# Mutations in an antibody Fv against Cmr5

Target, CRISPR type III-B/RAMP module-associated protein Cmr5 from Methanocella: MYSTTKELSRYRDLIIRDAVNRFRGAAYFAGKGQPPEDIAHAVCEGLMDLLMEPSQARDVATVRRYMEWLYNLIRKEGKKTDTTIRFLDEFEEIITRRLDNKQDAEVDVFFEICREIVENKHKQLIGKP

Starting antibody, heavy chain (HC) and light chain (LC), each numbered sequentially: VH: QVQLQESGPGLVAPSQSLSITCTVSGFPVSKIYANWVRQPPGKGLEWLGMIGRHGGTEYNSALKSRLSISKDNSKSQVFLKMNSLHTDDTARYYCAREEHGALAYWGQGTTLTVSS VL: DIVLTQSPASLSASVGETVTITCRASGNVNILLAWYQQKQGKSPQLLVYYADKLADGVPSRFSGSGSGTQYSLKINSLQPDDFGSYYCQHEYNGKLTFGGGTKLEIK

Predicted starting complex, target first:
Amino acid sequence: MYSTTKELSRYRDLIIRDAVNRFRGAAYFAGKGQPPEDIAHAVCEGLMDLLMEPSQARDVATVRRYMEWLYNLIRKEGKKTDTTIRFLDEFEEIITRRLDNKQDAEVDVFFEICREIVENKHKQLIGKP
Amino acid sequence: QVQLQESGPGLVAPSQSLSITCTVSGFPVSKIYANWVRQPPGKGLEWLGMIGRHGGTEYNSALKSRLSISKDNSKSQVFLKMNSLHTDDTARYYCAREEHGALAYWGQGTTLTVSS
Amino acid sequence: DIVLTQSPASLSASVGETVTITCRASGNVNILLAWYQQKQGKSPQLLVYYADKLADGVPSRFSGSGSGTQYSLKINSLQPDDFGSYYCQHEYNGKLTFGGGTKLEIK
Repeated sequence: MYSTTKELSRYRDLIIRDAVNRFRGAAYFAGKGQPPEDIAHAVCEGLMDLLMEPSQARDVATVRRYMEWLYNLIRKEGKKTDTTIRFLDEFEEIITRRLDNKQDAEVDVFFEICREIVENKHKQLIGKP
Repeated sequence: QVQLQESGPGLVAPSQSLSITCTVSGFPVSKIYANWVRQPPGKGLEWLGMIGRHGGTEYNSALKSRLSISKDNSKSQVFLKMNSLHTDDTARYYCAREEHGALAYWGQGTTLTVSS
Repeated sequence: DIVLTQSPASLSASVGETVTITCRASGNVNILLAWYQQKQGKSPQLLVYYADKLADGVPSRFSGSGSGTQYSLKINSLQPDDFGSYYCQHEYNGKLTFGGGTKLEIK
């Protein structure tokens, strides 16, 4: 039986290479005292590792902590929610282009959880008394 | 049962603009990786560009200034626009759905002739 | 940008023969390579993806192989329906590139 985790592990290095190439010229990781490509590599590896955990075993609290860390890492004036969502959308597209529609449902769920965490963090900041 | 069907104007004068529509059935356009490819008569395949699930686009570098790809999820359609046509743009134009970095599903194509 | 060079550009062969078509990349394509068949007057059809995975419905007499910069499509025991044009294709950084094609003709 073909699983999403097995397909992702087969193409992991290809996905990471493509992601680093995409994000090395983007502003997401600029000005952090390290080359942006090194930060992009570390961020994308971490997200892939979380995604590759079987969904039944995936710890939502670990995903939340990682996403909150990523949200704080991505520096932009204005609305960090939109910038972080754009990063997640771009990375998801790099991943799902390697899969067929049977294999991409678990990826879709994972990235929806990630986007929801980012949106909830923004709402918590606004709603805090 | 994924089907893609291109429709376009058939004949267009030089310097005008092209608009071709790809209608997709059997698969949601909201999840599509759609590519446009053309083939001049008697020649090989030339990739034009693509649009992803979240609306990101990529274009053939040599043609980028003249191309625009968009989609409408509610209409199940993907659109190709090309400006400043010249006779070298005469070709059969295909839309295709991408899987695994390859074009797994192709439309029948629609022929564009650019002639005065 | 990666350039794909197919060889031969044309090939004549008889039914029952085995042929090999090659695709050379100007840089490492990392198995992200596909093969297509196009019969005259028809749309291209995917034969192979990820260098060696057969697409659904493709006869097992077709096989792909290769790594790095060198890739091949092998057609065992040619059938009359196998004549036409063949293209390799690579995807890099969101962009697709096709080879120049190989025309396979009946001898």

Every structure here is modelled, and whether a mutation helps or hurts binding is a computed call that no experiment has checked.

## Trial 1: HC G101→D + LC N93→S

What happens when a glycine in CDR-H3 gains an acidic side chain, while an asparagine in CDR-L3 shrinks to serine?

Prediction: the pair is strongly disfavored by the calculation, so the starting design remains the parent. There, the backbone of HC G101 shares an H-bond with the backbone of target R97, and LC N93 lies lightly against D18, N21 and R22. The mutant model is too uncertain to show what replaces these contacts, so the cause stays open, as does each mutation's share.

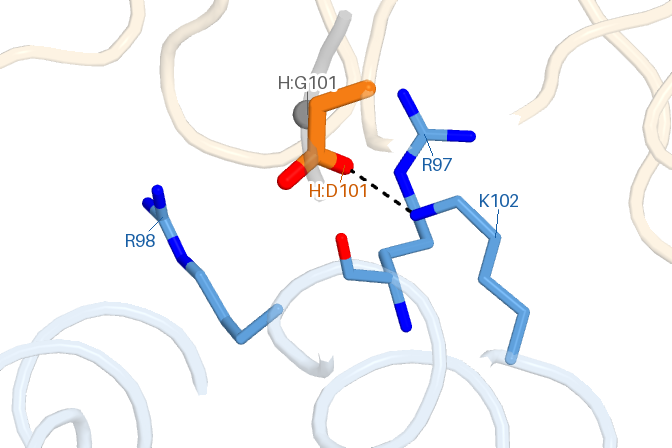
Close-up of HC G101→D with target residues R97, R98 and K102; the old side chain is gray, the new one orange and the target blue. Here and below, any dashes link polar atoms that lie close in one sampled model; the description keeps to bonds found in a majority of the models.

## Trial 2: HC G55→N + LC N28→T + LC Y50→H

Can one mutation in CDR-H2, one in CDR-L1 and a tyrosine-to-histidine swap in CDR-L2 improve the parent together?

Prediction: the score sees no real difference, and the parent stays. LC Y50 packs on target Y11 and H-bonds to the backbone of R98; H50 still packs on Y11 but H-bonds to it instead. The backbone of HC N55 gains an H-bond to E93, while HC K31 loses a salt bridge with D104. LC residue 28 has no steady contact either way. Gains and losses may simply offset.

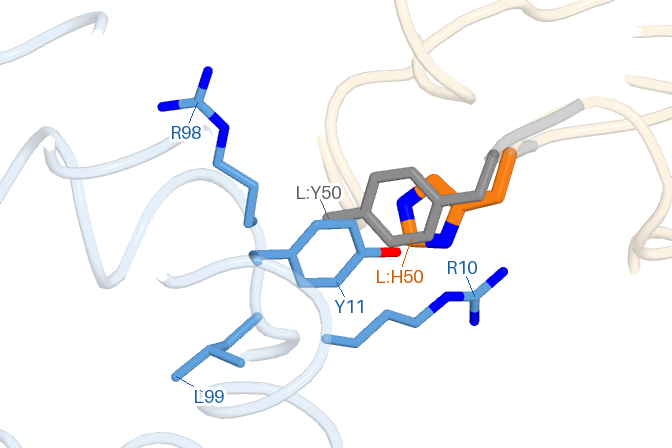
Close-up of LC Y50→H with target residues R10, Y11, R98 and L99.

## Trial 3: HC G56→T + LC N30→D + LC K53→R

What do a threonine in CDR-H2, an aspartate in CDR-L1 and an arginine in CDR-L2 do as a set?

Prediction: the triple mutant is superior by the score and becomes the parent. HC G56 only grazes target E93, whereas the T56 side chain H-bonds to it. LC N30 packs on R17; D30 forms a salt bridge with it. LC K53 lightly touches Y11, and R53 H-bonds to it despite lying near the like-charged R10. The new polar and charged pairings plausibly help, but the trial can't divide the credit.

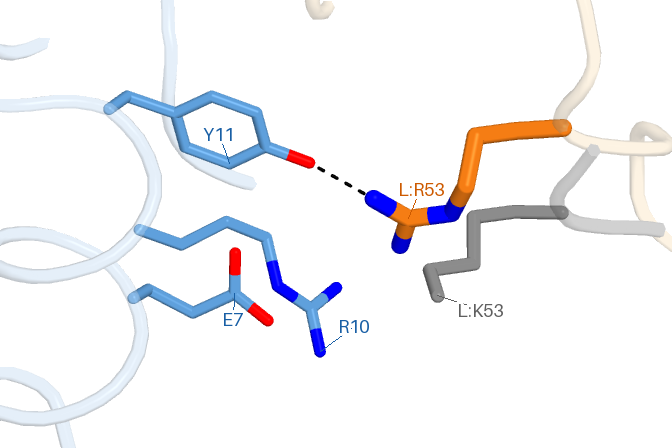
Close-up of LC K53→R with target residues E7, R10 and Y11.

## Trial 4: LC R53→F

How does an aromatic ring compare with arginine at this CDR-L2 position?

Prediction: F53 is predicted to bind more weakly, and R53 stays in the parent. The arginine's H-bond to target Y11 disappears, leaving only light contact with R10. Phenylalanine's side chain can't form such an H-bond, which is a likely part of the loss. A backbone H-bond between HC H100 and target R97 is also missing from this model.

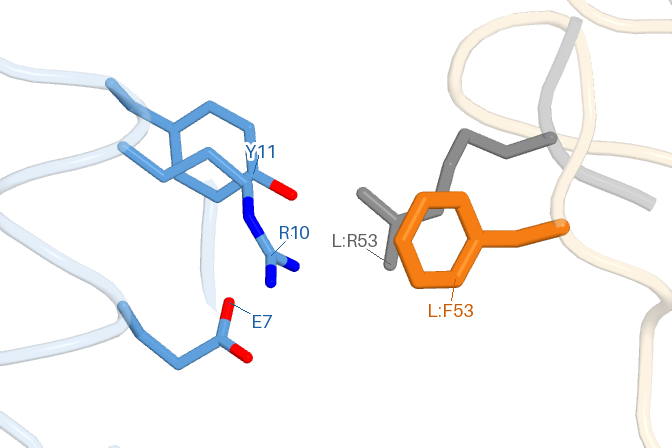
Close-up of LC R53→F with target residues E7, R10 and Y11.

## Trial 5: LC L32→M

Does it matter which of two nonpolar side chains fills this CDR-L1 position?

Prediction: hardly at all; the two are about equal by the score, and the parent keeps L32. Both side chains pack on target L14 and R98. Their similar size and nonpolar character probably make them interchangeable here.

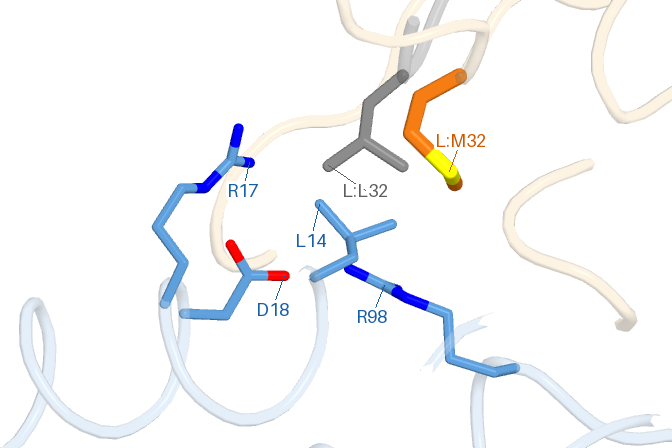
Close-up of LC L32→M with target residues L14, R17, D18 and R98.

## Trial 6: HC E99→K

What follows from reversing the charge at this position in CDR-H3?

Prediction: K99 is inferior by the score, so the parent is unchanged. This may surprise, because E99 sits close to target D100, a residue of the same charge. Yet K99 makes only slight contact with D100, and it also comes near the positively charged R97, which may count against it. The contacts don't fully explain the result.

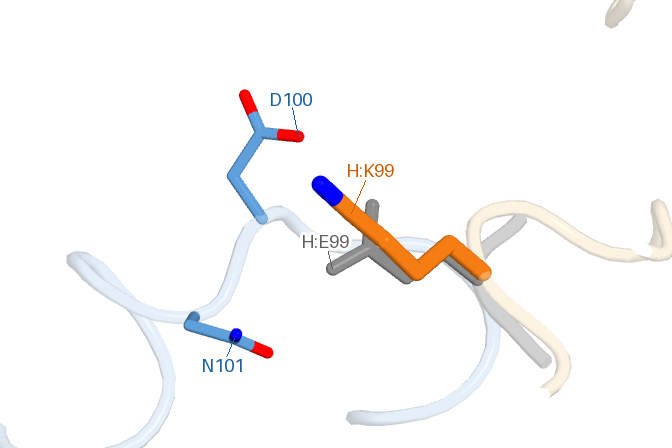
Close-up of HC E99→K with target residues D100 and N101.

## Trial 7: LC D30→E

Is a longer acidic side chain any different from aspartate in CDR-L1?

Prediction: the calculation favors neither, and D30 remains in the parent. D30 has a salt bridge with target R17; E30 is modelled packing on L14 instead. Elsewhere, HC E98 gains packing on R97 while HC H100 loses a backbone H-bond with that residue. Keeping the negative charge near R17 may be why so little changes.

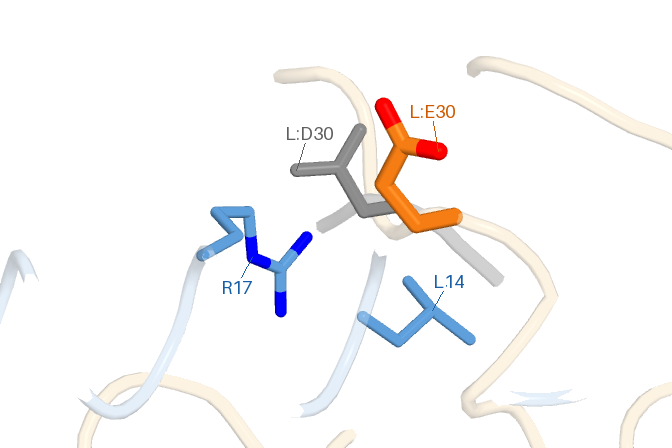
Close-up of LC D30→E with target residues L14 and R17.

## Trial 8: LC Y50→H + LC R53→M + LC G94→R

Can a new arginine in CDR-L3 work alongside two replacements in CDR-L2?

Prediction: the combination is disfavored by the calculation, and the parent stands. R94 gains a salt bridge with target E93 and packs on R97, but lies near the like-charged R22. H50 keeps its packing on Y11 and loses Y50's contacts with R98. M53 loses R53's H-bond to Y11. That last loss also occurs in the weaker F53 variant, so it may contribute, though this trial doesn't isolate it.

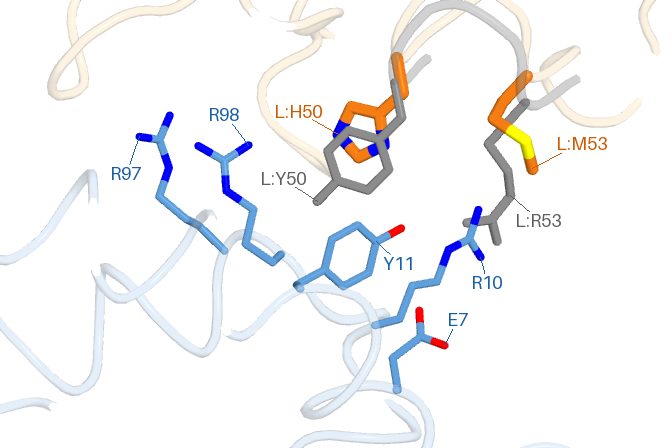
Close-up of LC Y50→H and R53→M with target residues E7, R10, Y11, R97 and R98.

## Trial 9: LC Y50→K

What if the CDR-L2 tyrosine becomes a flexible, positively charged lysine?

Prediction: the result is about level with the parent, which keeps Y50. K50 retains the packing on target Y11 and the H-bond to the backbone of R98, and adds a salt bridge with E7. It loses packing on R98. On the heavy chain, the backbone H-bonds from R53 to E93 and between H100 and R97 are gone. The opposite-charge pairing with E7 may balance those losses.

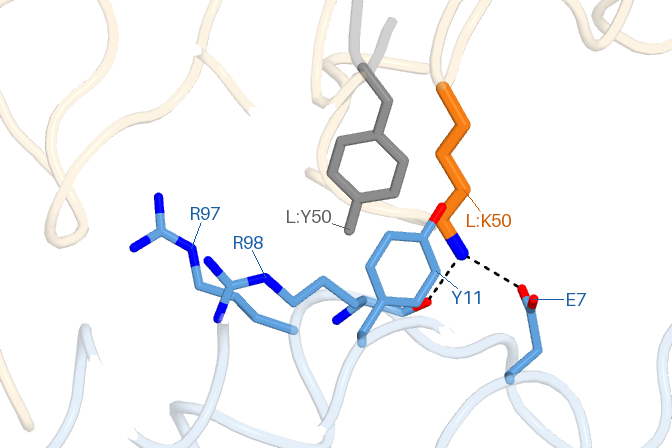
Close-up of LC Y50→K with target residues E7, Y11, R97 and R98.

## Trial 10: HC H54→F

Which suits this CDR-H2 position: histidine, or a purely nonpolar aromatic ring?

Prediction: F54 is favored by the calculation and joins the parent. H54 packs on target D89 and E93, and its side chain H-bonds to E92. F54 gives up that H-bond but packs on D89, E92 and E93, while the backbone H-bond to E93 remains. The broader packing of the larger ring is a plausible reason.

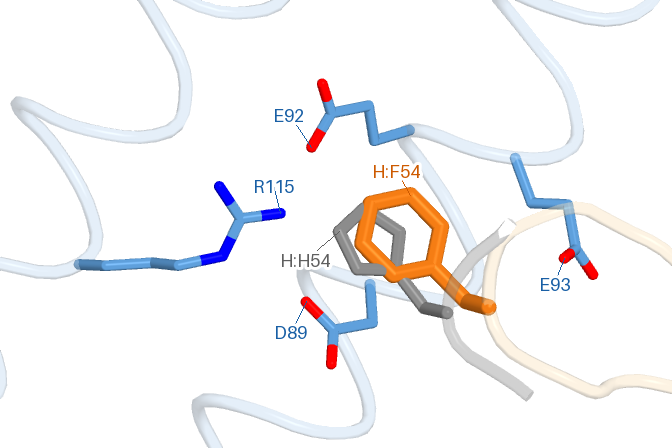
Close-up of HC H54→F with target residues D89, E92, E93 and R115.

## Trial 11: HC Y33→H

Does a smaller, more polar ring serve as well as tyrosine in CDR-H1?

Prediction: H33 is predicted to bind more tightly than Y33, and it enters the parent. It still packs on target E93, T96 and R97 and H-bonds to T96, but loses the H-bond to the backbone of E93. HC H100 gains a backbone H-bond with L99. The contacts at position 33 alone don't account for the improvement; the smaller ring may fit more easily.

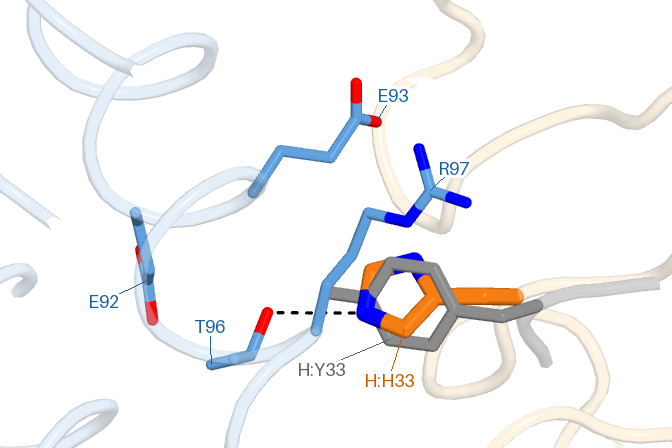
Close-up of HC Y33→H with target residues E92, E93, T96 and R97.

## Trial 12: HC H100→N

Can a compact amide replace the histidine in CDR-H3?

Prediction: the score barely separates them, and H100 stays in the parent. N100 keeps the backbone H-bond with target L99, packs on L99 and D100, and H-bonds to the backbone of D100. The backbone H-bond with R97 is lost, but HC E99 gains an H-bond to the backbone of N101. Both side chains are polar, which may explain the tolerance.

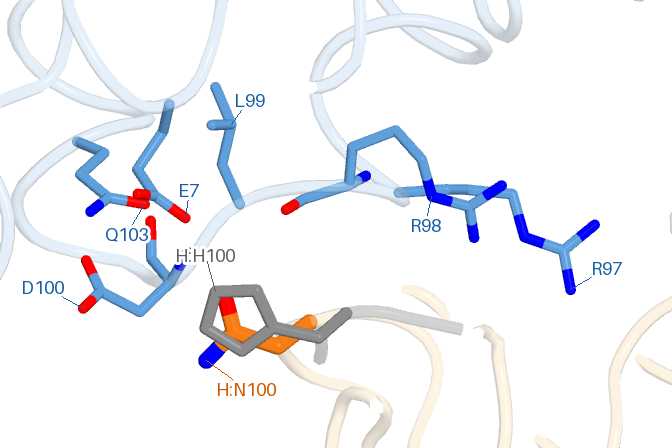
Close-up of HC H100→N with target residues E7, R97, R98, L99, D100 and Q103.

## Trial 13: HC F27→V + HC G55→Q

How does the heavy chain respond to a smaller nonpolar residue in CDR-H1 and a longer polar one in CDR-H2?

Prediction: the double mutant is roughly equal to the parent, which is retained. V27 only grazes target N101, where F27 packs on it. Q55 loses the backbone H-bond that G55 makes to E93, but the backbone of neighboring T56 gains one, and the H33 side chain also H-bonds to E93. These shifts may compensate.

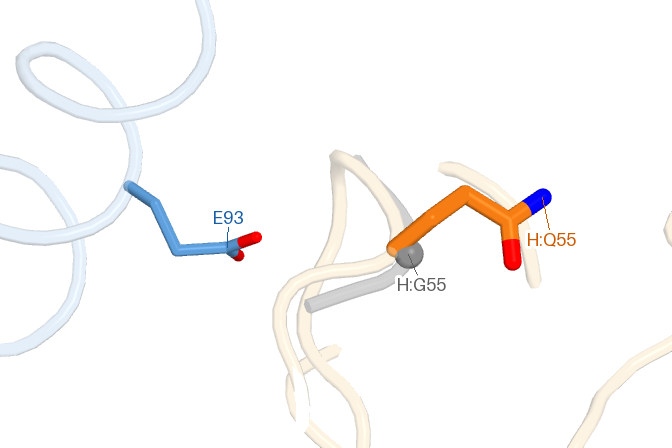
Close-up of HC G55→Q with target residue E93.

## Trial 14: HC R97→K

Does swapping one positive side chain for another matter in CDR-H3?

Prediction: no clear change emerges, and HC R97 stays in the parent. Either residue makes only slight contact with target N101. With the charge preserved and so little contact at stake, a small effect is unsurprising. HC H33 does lose its packing on T96.

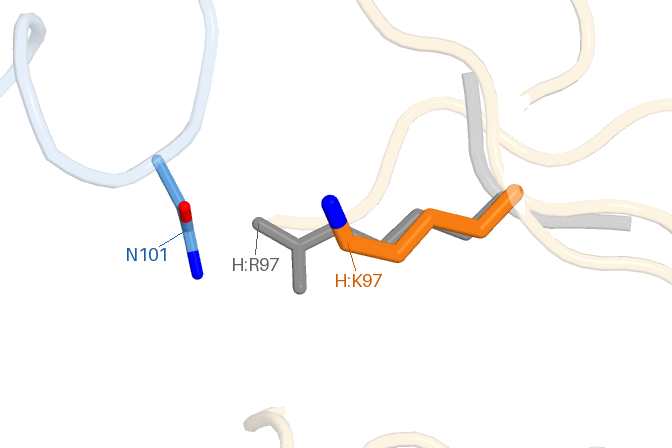
Close-up of HC R97→K with target residue N101.

## Trial 15: LC Y50→W

Can a bigger aromatic side chain improve on tyrosine in CDR-L2?

Prediction: W50 is inferior by the score, and the parent keeps Y50. The tryptophan packs on target E7, Y11 and R98, but no longer H-bonds to the backbone of R98. Its extra surface may not repay that lost polar contact. Elsewhere, HC R53 loses its backbone H-bond to E93 and LC E91 its salt bridge with R97.

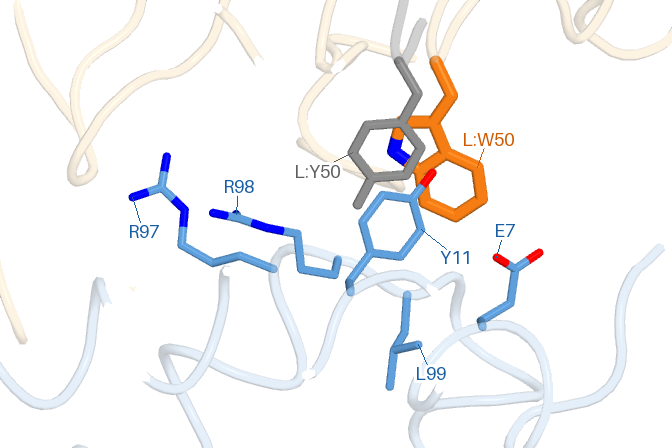
Close-up of LC Y50→W with target residues E7, Y11, R97, R98 and L99.

## Trial 16: HC F54→W + HC E98→L

What if CDR-H2 takes a larger aromatic while an acidic residue in CDR-H3 turns nonpolar?

Prediction: the calculation finds the pair about equal to the parent, which stays. W54 packs on the same target residues as F54, D89, E92 and E93, but loses the backbone H-bond to E93. L98 trades E98's salt bridge with R97 for packing on it. LC Y92 and N93 gain H-bonds to N21 and R97, which may offset the losses.

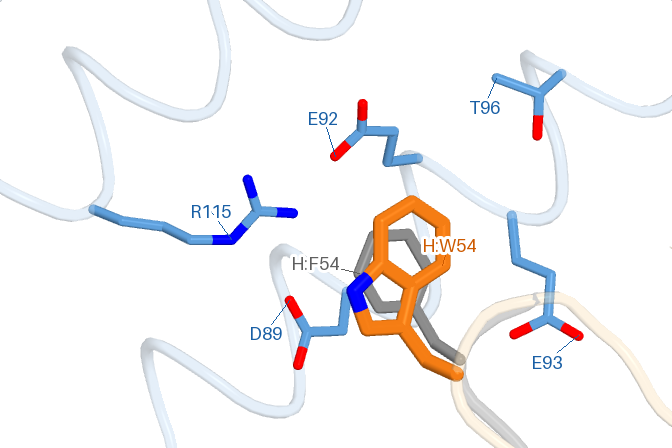
Close-up of HC F54→W with target residues D89, E92, E93, T96 and R115.

## Trial 17: HC R53→K + HC E98→L

How does the same leucine fare beside a CDR-H2 lysine in place of arginine?

Prediction: this pair is favored by the calculation and becomes the parent. K53 keeps the salt bridges with target D104 and D108, adds one with E92, and retains the backbone H-bond to E93. L98 again packs on R97 in place of a salt bridge. The extra opposite-charge pairing may help, but R53→K is never tried alone, so the credit remains shared.

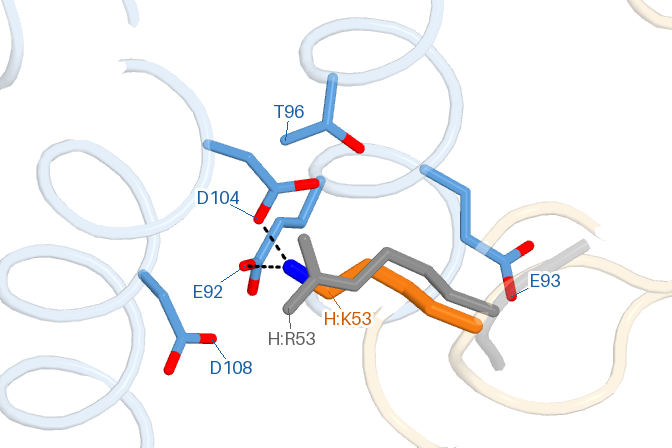
Close-up of HC R53→K with target residues E92, E93, T96, D104 and D108.

## The overall best design

The last parent is the overall best, and is predicted to bind far more tightly than the starting antibody. It carries HC Y33→H, R53→K, H54→F, G56→T and E98→L, with LC N30→D and K53→R.

Final design: VH: QVQLQESGPGLVAPSQSLSITCTVSGFPVSKIHANWVRQPPGKGLEWLGMIGKFGTTEYNSALKSRLSISKDNSKSQVFLKMNSLHTDDTARYYCARLEHGALAYWGQGTTLTVSS VL: DIVLTQSPASLSASVGETVTITCRASGNVDILLAWYQQKQGKSPQLLVYYADRLADGVPSRFSGSGSGTQYSLKINSLQPDDFGSYYCQHEYNGKLTFGGGTKLEIK

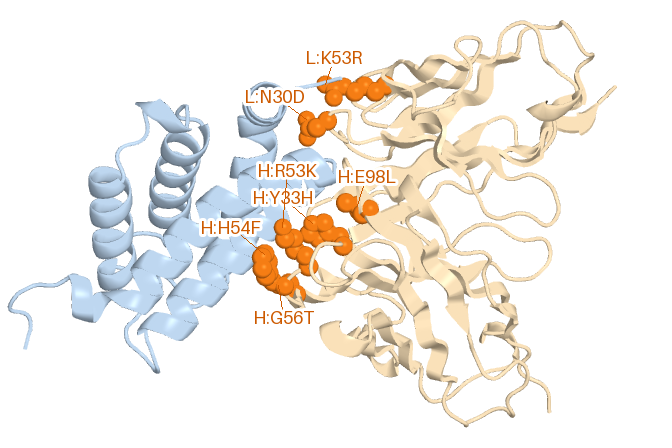
The whole final complex, with the target pale blue, the binder pale orange and the side chains that differ from the start shown as orange spheres.

## What does this target want from a binder?

The predictions favor a heavy chain that meets the target's acidic patch with positive charge and an aromatic ring. HC 53 suits lysine, facing E92, D104 and D108. HC 54 suits phenylalanine, packing over D89, E92 and E93; tryptophan is no better in the one pair tested. Histidine at HC 33 is favored over tyrosine, and threonine at HC 56 can H-bond to E93, though it arrives with two other mutations.

Around target R97, leucine at HC 98 is acceptable, but its own contribution is unresolved. Lysine at HC 99 is best avoided, and glycine at HC 101 is the cautious choice, since its replacement is tested only in a pair.

On the light chain, LC 30 suits an acidic residue near R17, and LC 32 a nonpolar one against L14 and R98. LC 53 favors arginine, which can H-bond to Y11; phenylalanine there is disfavored. LC 50 does well with tyrosine and tolerates lysine, but tryptophan is disfavored. Across these positions, more bulk or another charge is no guarantee of a better prediction: what matters is which contacts it keeps.